Mutating an antibody Fv against a bacterial anti-sigma factor antagonist

Our target is a bacterial anti-sigma factor antagonist, with this sequence: MKIKSRIDESIAILEIEGSLSSEEKLIFEKEINQYVEKKLNLVLDLSKVTFIDSTTLGSLVKYYSIYRKENKHILMASINRQIYDVFQLTGIAKQIQIFDSTQKAIDFIRGS

Here is our starting Fv, with VH and VL each numbered sequentially: VH: QVQLVQSGAEVKKPGSSVKVSCKASGYTFTVVPIHWVRQAPGQGLEWIGYIDPQNGNTEYNQKFKDKATITADESTNTAYMELSSLRSEDTAVYYCARGLKALDYWGQGTLVTVSS VL: DIQMTQSPSTLSASVGDRVTITCSASSSIYLLHWYQQKPGKAPKLLIYTVDFLESGVPARFSGSGSGTEFTLTISSLQPDDFATYYCHQSDDSEQTFGQGTKVEVK

This is the structural model for those sequences.
């Protein structure tokens, strides 16, 4: 798993590559937690994610609830069909918004 | 349509074991954890634990870690819970349910009765 | 682990009443869910992640709260709503349910 991060005018963008599994959970959560502490909106670019397990999906649900309490966004972008189907089957798509591209997610935050 | 169908009621003697099955259909079995929840007669719900069928990883309520063993068989889309060293206090309805954090689909329940 | 305490344990109500059930956590949580259970039946998910209404659940059900205090509300009780209600936290690796609130006919 590789993570590249950047901040674009108070929006944190995490570009994630590879597997999001229980083995990488601590690293993944440590990265997100720093942006929670900074109170920044978060966009997860999942364009290079090949696998995500239920433990990591569960963490995303919890981060959604944390972000919502702070009136901040956590958004998903650029997921492939396989990951999208997992989000639908697990019910994550009912809570977390998914965008076709990172730029569309950024535009949503700025235009809303 | 998502279904969880459990094995039938069991009557057991103290000291024996029981294995309850939970067959899933209508979704991709490996992407959603299976949980086990018990309800003793006239009592509330108690969470036992779950399994991630993708990798076999489990989490247990500490109360049940030496009592319950949760497994899954991907080839048959079936989760199992085995209860060992049964006592009369283990008499309950045992439910399987699926979900990441909330339990959105439940099996019909399996009554396990432990009596001498 | 996180203990969940429901109040009241039993509630007598009439059709049309506004019903409020509370759930208190021993520490702050973000993931709180509500279930309905009728005698001889499996529990049914009503509300997930505090206030999201599960598909097929009537709009008269709602959830609210944060931190340690959470509420399930039935705005106008219907005959189908006489049941036992449970809250459930899944913040911790060890999940817990409240003890239940029975809503019965007055």
């Amino acid at each position: 798993m590789k993570i590249k991060s950047r901040i674009d005018e108070s929006i944190a963008i995490l570009e994630i590559e590879g597997s999001l599994s229980s083995e990488e959970k601590l690293i993944f959560e440590k990265e997100i937690n720093q942006y929670v502490e900074k109170k920044l909106n978060l966009v997860l670019d999942l364009s290079k994610v090949t696998f995500i397990d239920s433990t990591t999906l569960g963490s995303l649900v919890k981060y959604y609830s944390i972000y919502r309490k702070e009136n901040k966004h956590i958004l998903m972008a650029s997921i492939n069909r396989q990951i999208y189907d997992v989000f639908q089957l697990t019910g994550i798509a009912k809570q977390i918004q998914i965008f076709d591209s990172t730029q569309k997610a950024i535009d949503f935050i700025r235009g809303s | 349509q998502v279904q969880l169908v459990q094995s039938g009621a069991e009557v057991k003697k103290p000291g024996s074991s029981v294995k309850v099955s939970c067959k899933a259909s209508g979704y991709t079995f490996t992407v959603v954890p299976i949980h086990w929840v018990r309800q003793a007669p006239g009592q509330g719900l108690e969470w036992i634990g779950y399994i991630d069928p993708q990798n076999g990883n489990t989490e247990y309520n500490q109360k049940f870690k030496d009592k319950a063993t949760i497994t899954a068989d991907e080839s048959t889309n079936t989760a199992y819970m085995e209860l060992s060293s049964l006592r009369s206090e283990d008499t309950a309805v045992y439910y399987c349910a699926r979900g990441l954090k909330a339990l959105d689909y439940w099996g019909q329940g399996t009554l396990v009765t432990v009596s001498s | 682990d996180i203990q969940m305490t429901q109040s009241p344990s039993t509630l007598s109500a009439s059709v049309g009443d506004r019903v409020t059930i509370t759930c208190s956590a021993s520490s702050s949580i973000y993931l709180l869910h509500w279930y309905q259970q009728k005698p001889g039946k499996a529990p049914k998910l009503l509300i997930y992640t505090v206030d999201f209404l599960e598909s097929g659940v009537p709009a008269r059900f709602s959830g609210s709260g944060s931190g340690t205090e959470f509420t399930l509300t039935i705005s106008s009780l219907q005959p189908d709503d006489f049941a036992t209600y449970y809250c459930h936290q899944s913040d911790d690796s060890e999940q817990t349910f409240g003890q239940g609130t029975k809503v019965e006919v007055k």

Every structure and outcome here is a computer prediction, and none comes from an experiment.

Let's talk first about isoleucine in place of VH Arg98, together with leucine in place of VL Tyr30. The pair badly hurts predicted binding. Arg98 hydrogen-bonds to the backbone of target Leu89, which isoleucine's side chain cannot do. Tyr30 lies against target Ser65, Ile66 and Lys69, its backbone hydrogen-bonded to Ser65. The variant cannot be placed reliably, so we cannot apportion blame. The starting design remains our reference, the best so far.

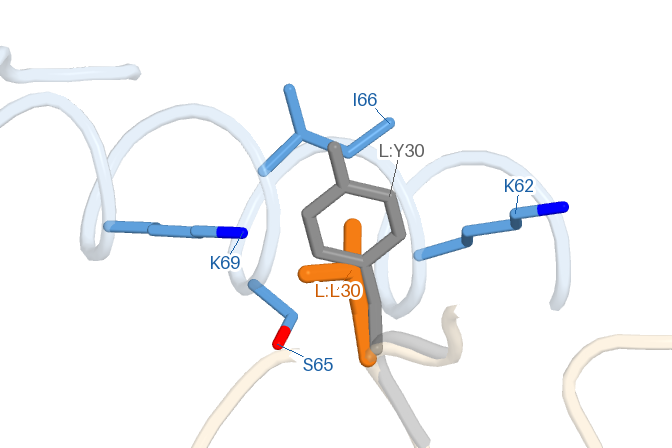
Leucine in place of VL Tyr30, overlaid on the earlier pose near target Ser65, Ile66 and Lys69, with the old side chain gray, the new orange and the target blue. Each close-up shows one of several predicted models, with close polar atoms joined by dashes; the text counts only contacts that most of the models share.

Next come glutamine in place of VH Val32 and threonine in place of VH Pro33. Benchmarked against the reference, this variant ranks far lower for predicted binding. Val32 only grazes target Thr90, while Pro33 rests on target Ser54. No dependable complex emerges, perhaps because losing proline's rigidity unsettles CDR-H1.

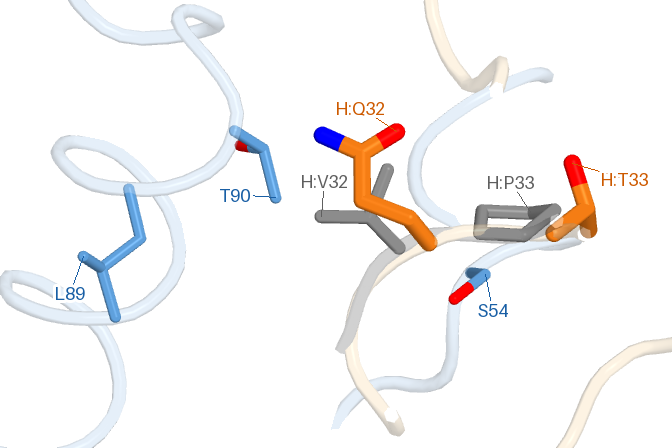
Glutamine and threonine in place of VH Val32 and Pro33, with target Ser54, Leu89 and Thr90.

Now take tyrosine in place of VH Pro33 and phenylalanine in place of VL Tyr30. In the model, this variant performs far worse than the reference, and its position is uncertain. Phenylalanine keeps the aromatic ring, so I suspect the bulky tyrosine beside target Ser54, though neither mutation is tested alone.

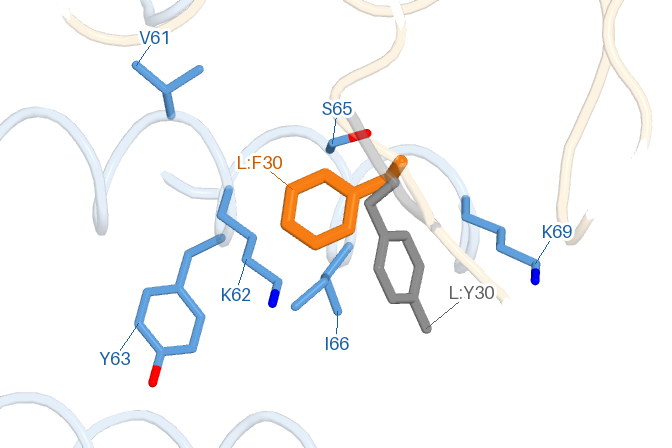
Phenylalanine in place of VL Tyr30, overlaid on the earlier pose near target Lys62, Ser65, Ile66 and Lys69.

We alter the binder with isoleucine in place of VH Val32. Its predicted grip tightens. Where valine just reaches target Thr90, isoleucine sits firmly against it. The extra carbon probably fills a small gap while preserving valine's branched shape. This becomes our reference.

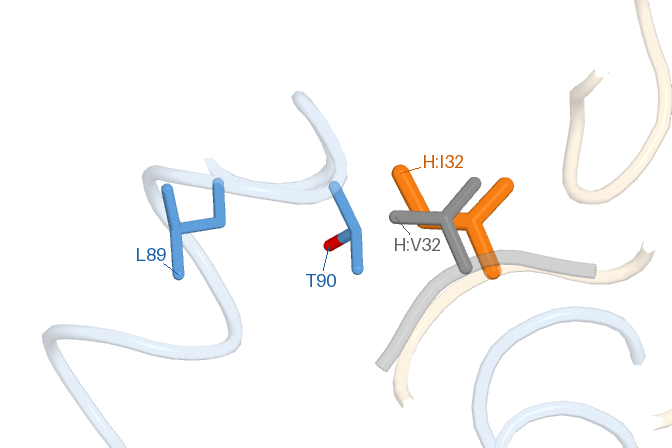
Isoleucine in place of VH Val32, with target Leu89 and Thr90.

Consider phenylalanine in place of VH Leu100. It sharply weakens predicted binding. Leucine, in CDR-H3, nestles among target Ser54, Leu57 and Thr90, whereas the phenylalanine variant finds no convincing fit. Both are hydrophobic, so the likely trouble is a rigid ring too large for the space.

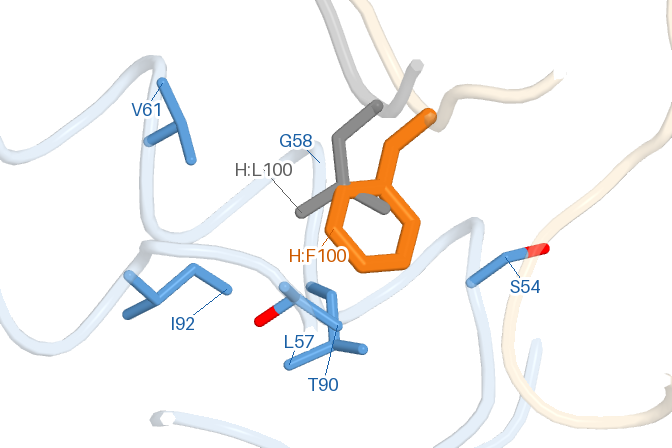
Phenylalanine in place of VH Leu100, with target Ser54, Leu57, Thr90 and Ile92.

This round puts valine back in place of VH Ile32, and glutamine in place of VH Lys101. The variant ranks below the reference for computed binding. Valine still meets target Thr90. Glutamine keeps lysine's contacts with target Gly58 and Val61, and even adds a hydrogen bond to the Gly58 backbone. Those contacts don't explain the decline, though undoing our earlier gain may contribute.

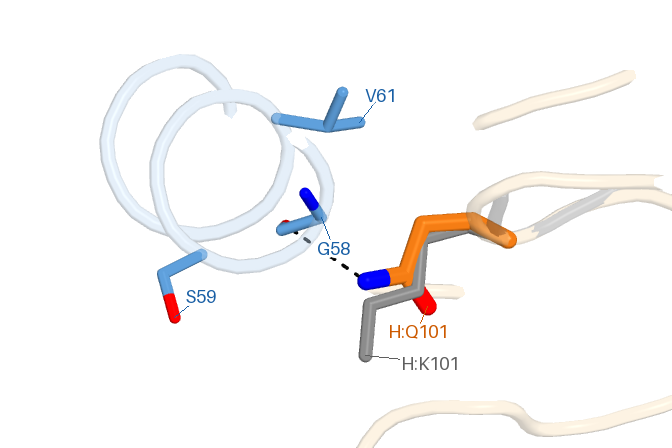
Glutamine in place of VH Lys101, with target Gly58, Ser59 and Val61.

With asparagine in place of VH Gln54, the variant is predicted to perform on par with the reference. Glutamine leans on target Phe51, and the shorter amide only brushes it. Close contact there seems to matter little. We keep glutamine.

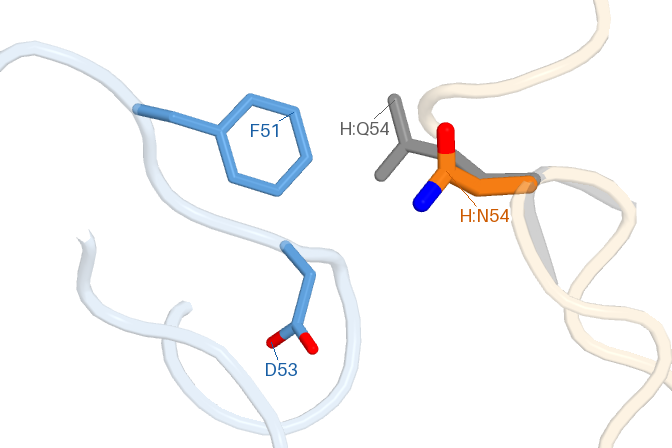
Asparagine in place of VH Gln54, with target Phe51 and Asp53.

Now we introduce histidine in place of VH Asp52 and glutamine in place of VL Asp51. The modelled grip loosens greatly. VH Asp52 hydrogen-bonds to target Ser54, despite sitting near the like charge of target Asp53. VL Asp51 forms a salt bridge with target Arg68, which neutral glutamine cannot reproduce. No trustworthy structure results, and either mutation could be responsible.

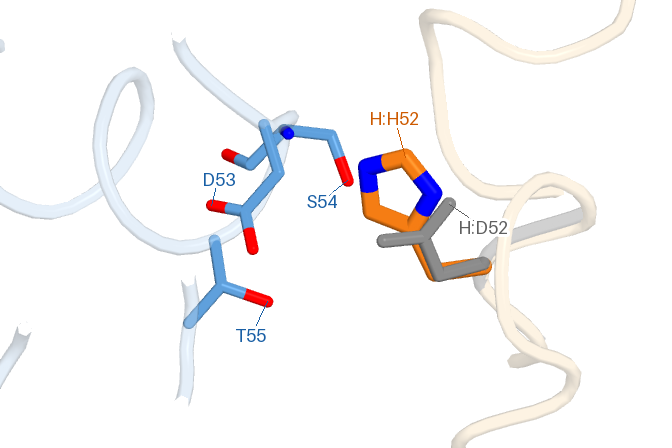
Histidine in place of VH Asp52, overlaid on the earlier pose near target Asp53, Ser54 and Thr55.

Let's turn to isoleucine in place of VH Leu100, with tryptophan in place of VL Gln95. Together they help predicted binding. Isoleucine keeps leucine's contacts with target Ser54, Leu57 and Thr90, while neither residue at VL position 95 touches the target consistently. Elsewhere, VH Asp52 no longer sits close to target Asp53, which may ease repulsion. We cannot credit either mutation alone, and both enter the reference.

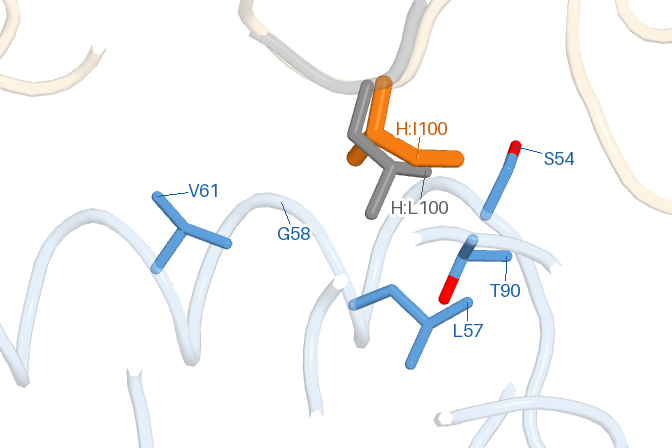
Isoleucine in place of VH Leu100, with target Ser54, Leu57, Val61 and Thr90.

Next are asparagine in place of VH Ala102 and isoleucine in place of VL Val50. This variant ranks above the reference for predicted binding. VH position 102 makes no lasting target contact before or after. Isoleucine, unlike valine, just reaches target Ser65 and Arg68. Such light contact hardly explains the gain, but we carry both mutations forward.

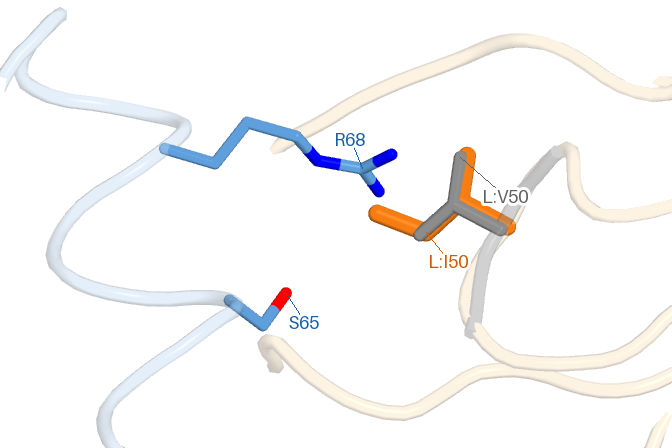
Isoleucine in place of VL Val50, with target Ser65 and Arg68.

Take proline in place of VL Leu31 and asparagine in place of VL Phe52. In the model, the variant performs far worse than the reference. Leu31 covers target Val61 and Lys62, and Phe52 lies against target Tyr64 and Gln95. Neither replacement holds a contact, and the Fv docks differently. These hydrophobic side chains plausibly anchor VL.

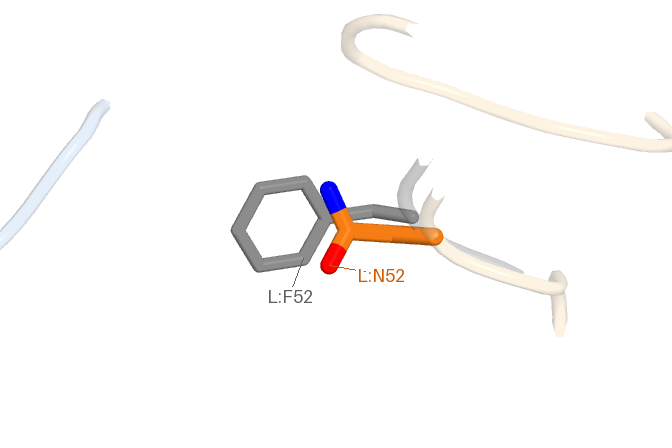
Asparagine in place of VL Phe52, with the old binder overlaid on the new pose and no target residue near enough to draw.

We now give the binder lysine in place of VH Asn57 and threonine in place of VH Lys101. Its predicted grip stays about the same. Lys57 skims target Ser22, as asparagine does, and also Thr55. Threonine preserves the contacts with target Gly58 and Val61, suggesting that position 101 needs no positive charge, at least in this pairing. Other contacts shuffle, with VH Val31 moving from target Leu89 to Thr90. The reference stands.

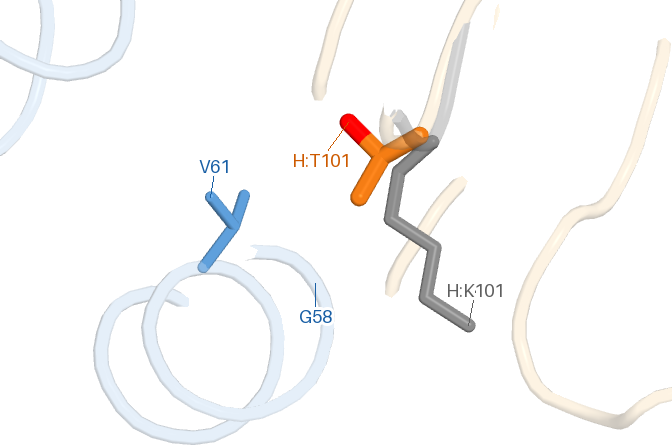
Threonine in place of VH Lys101, with target Gly58 and Val61.

Let's look at asparagine in place of VH Arg98, with phenylalanine in place of VL Leu31. They hurt predicted binding severely, leaving no credible docking. By now Arg98 only grazes target Leu89, though it might support its own loop. Phenylalanine may also crowd target Val61 and Lys62, where leucine fits.

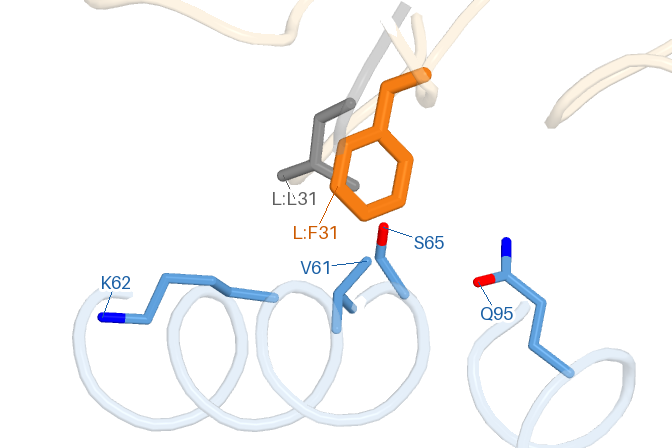
Phenylalanine in place of VL Leu31, with target Val61, Lys62, Ser65 and Gln95.

Here we have valine in place of VL Tyr30 and histidine in place of VL Tyr48. The variant ranks below the reference for computed binding. Histidine, in the framework, still meets target Gln95. Valine keeps the contacts with target Ser65 and Ile66, backbone hydrogen bond included, but trades Lys69 for Lys62. Its shorter reach may be costly.

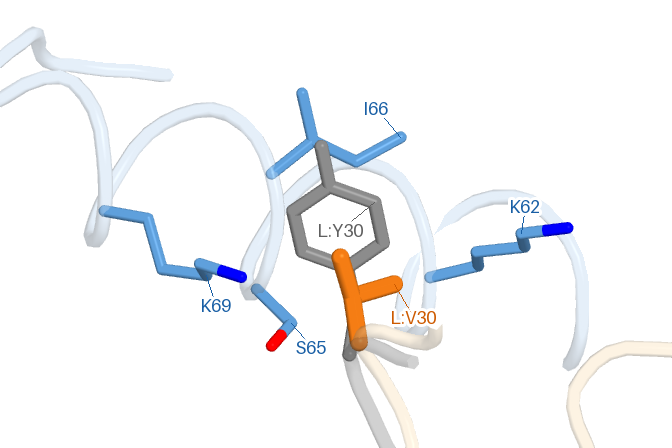
Valine in place of VL Tyr30, with target Lys62, Ser65, Ile66 and Lys69.

With leucine in place of VH Ile32 and tryptophan in place of VH Ile100, the variant is expected to perform far worse than the reference. Ile32 contacts target Leu89 and Thr90, and Ile100 contacts target Ser54, Leu57 and Thr90. The model cannot settle on a complex. Recalling phenylalanine at 100, I suspect tryptophan's bulk, though leucine's different branching could contribute.

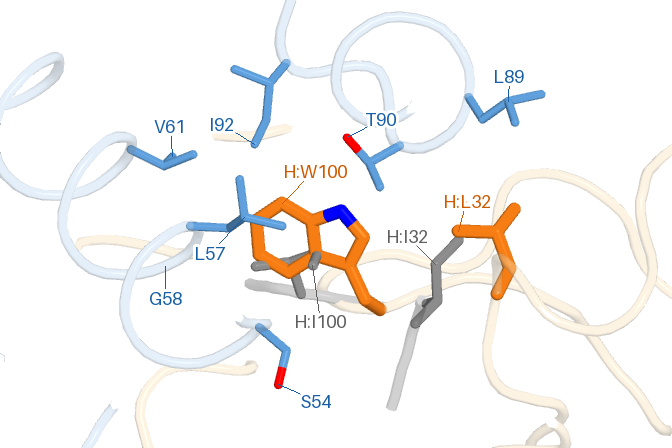
Leucine and tryptophan in place of VH Ile32 and Ile100, with target Ser54, Leu57, Leu89 and Thr90.

Now we alter the binder only with valine in place of VL Tyr30. Its predicted grip loosens. Valine touches target Ser65, Arg68 and Lys69, but loses Ile66 and the backbone hydrogen bond to Ser65. So this mutation is costly even without histidine at VL 48. In neither variant does valine span both Ile66 and Lys69, as tyrosine's broad ring does.

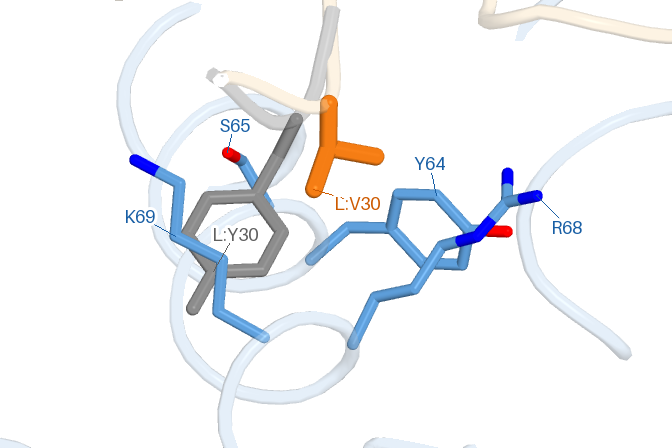
Valine in place of VL Tyr30, with the old binder overlaid on the new pose near target Tyr64, Ser65, Arg68 and Lys69.

Our best design comes from round ten and carries VH Ile32, Ile100 and Asn102 with VL Ile50 and Trp95. Its predicted binding is far better than the starting design's, and its interface is modelled with confidence. Here is its sequence: VH: QVQLVQSGAEVKKPGSSVKVSCKASGYTFTVIPIHWVRQAPGQGLEWIGYIDPQNGNTEYNQKFKDKATITADESTNTAYMELSSLRSEDTAVYYCARGIKNLDYWGQGTLVTVSS VL: DIQMTQSPSTLSASVGDRVTITCSASSSIYLLHWYQQKPGKAPKLLIYTIDFLESGVPARFSGSGSGTEFTLTISSLQPDDFATYYCHQSDDSEWTFGQGTKVEVK

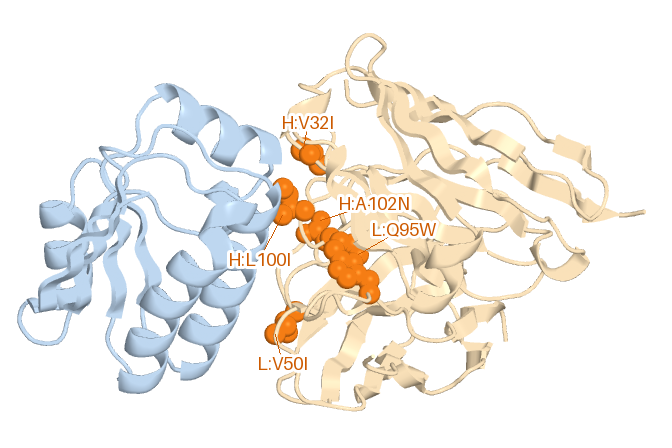
The final complex, with the target pale blue, the binder pale orange and the mutated side chains as orange spheres.

So what does this target want? On VH, the predictions favor medium-sized, branched hydrophobic side chains: isoleucine at 32 against target Leu89 and Thr90, and isoleucine at 100 among target Ser54, Leu57 and Thr90. They also favor keeping VH Pro33 and Asp52 beside target Ser54, and VH Arg98, although these change only in paired mutations. VH positions 54, 57 and 101 look more forgiving.

On VL, they favor tyrosine at 30 along the target helix from Ser65 to Lys69, leucine at 31 over target Val61 and Lys62, and phenylalanine at 52 against target Tyr64 and Gln95. The best design also keeps VL Asp51 and Asp91 in salt bridges with target Arg68 and Lys62, respectively. The predictions argue against aromatic rings at VH 100, against shrinking VL Tyr30 and, less directly, against giving up VL's hydrophobic contacts or its salt bridge to target Arg68.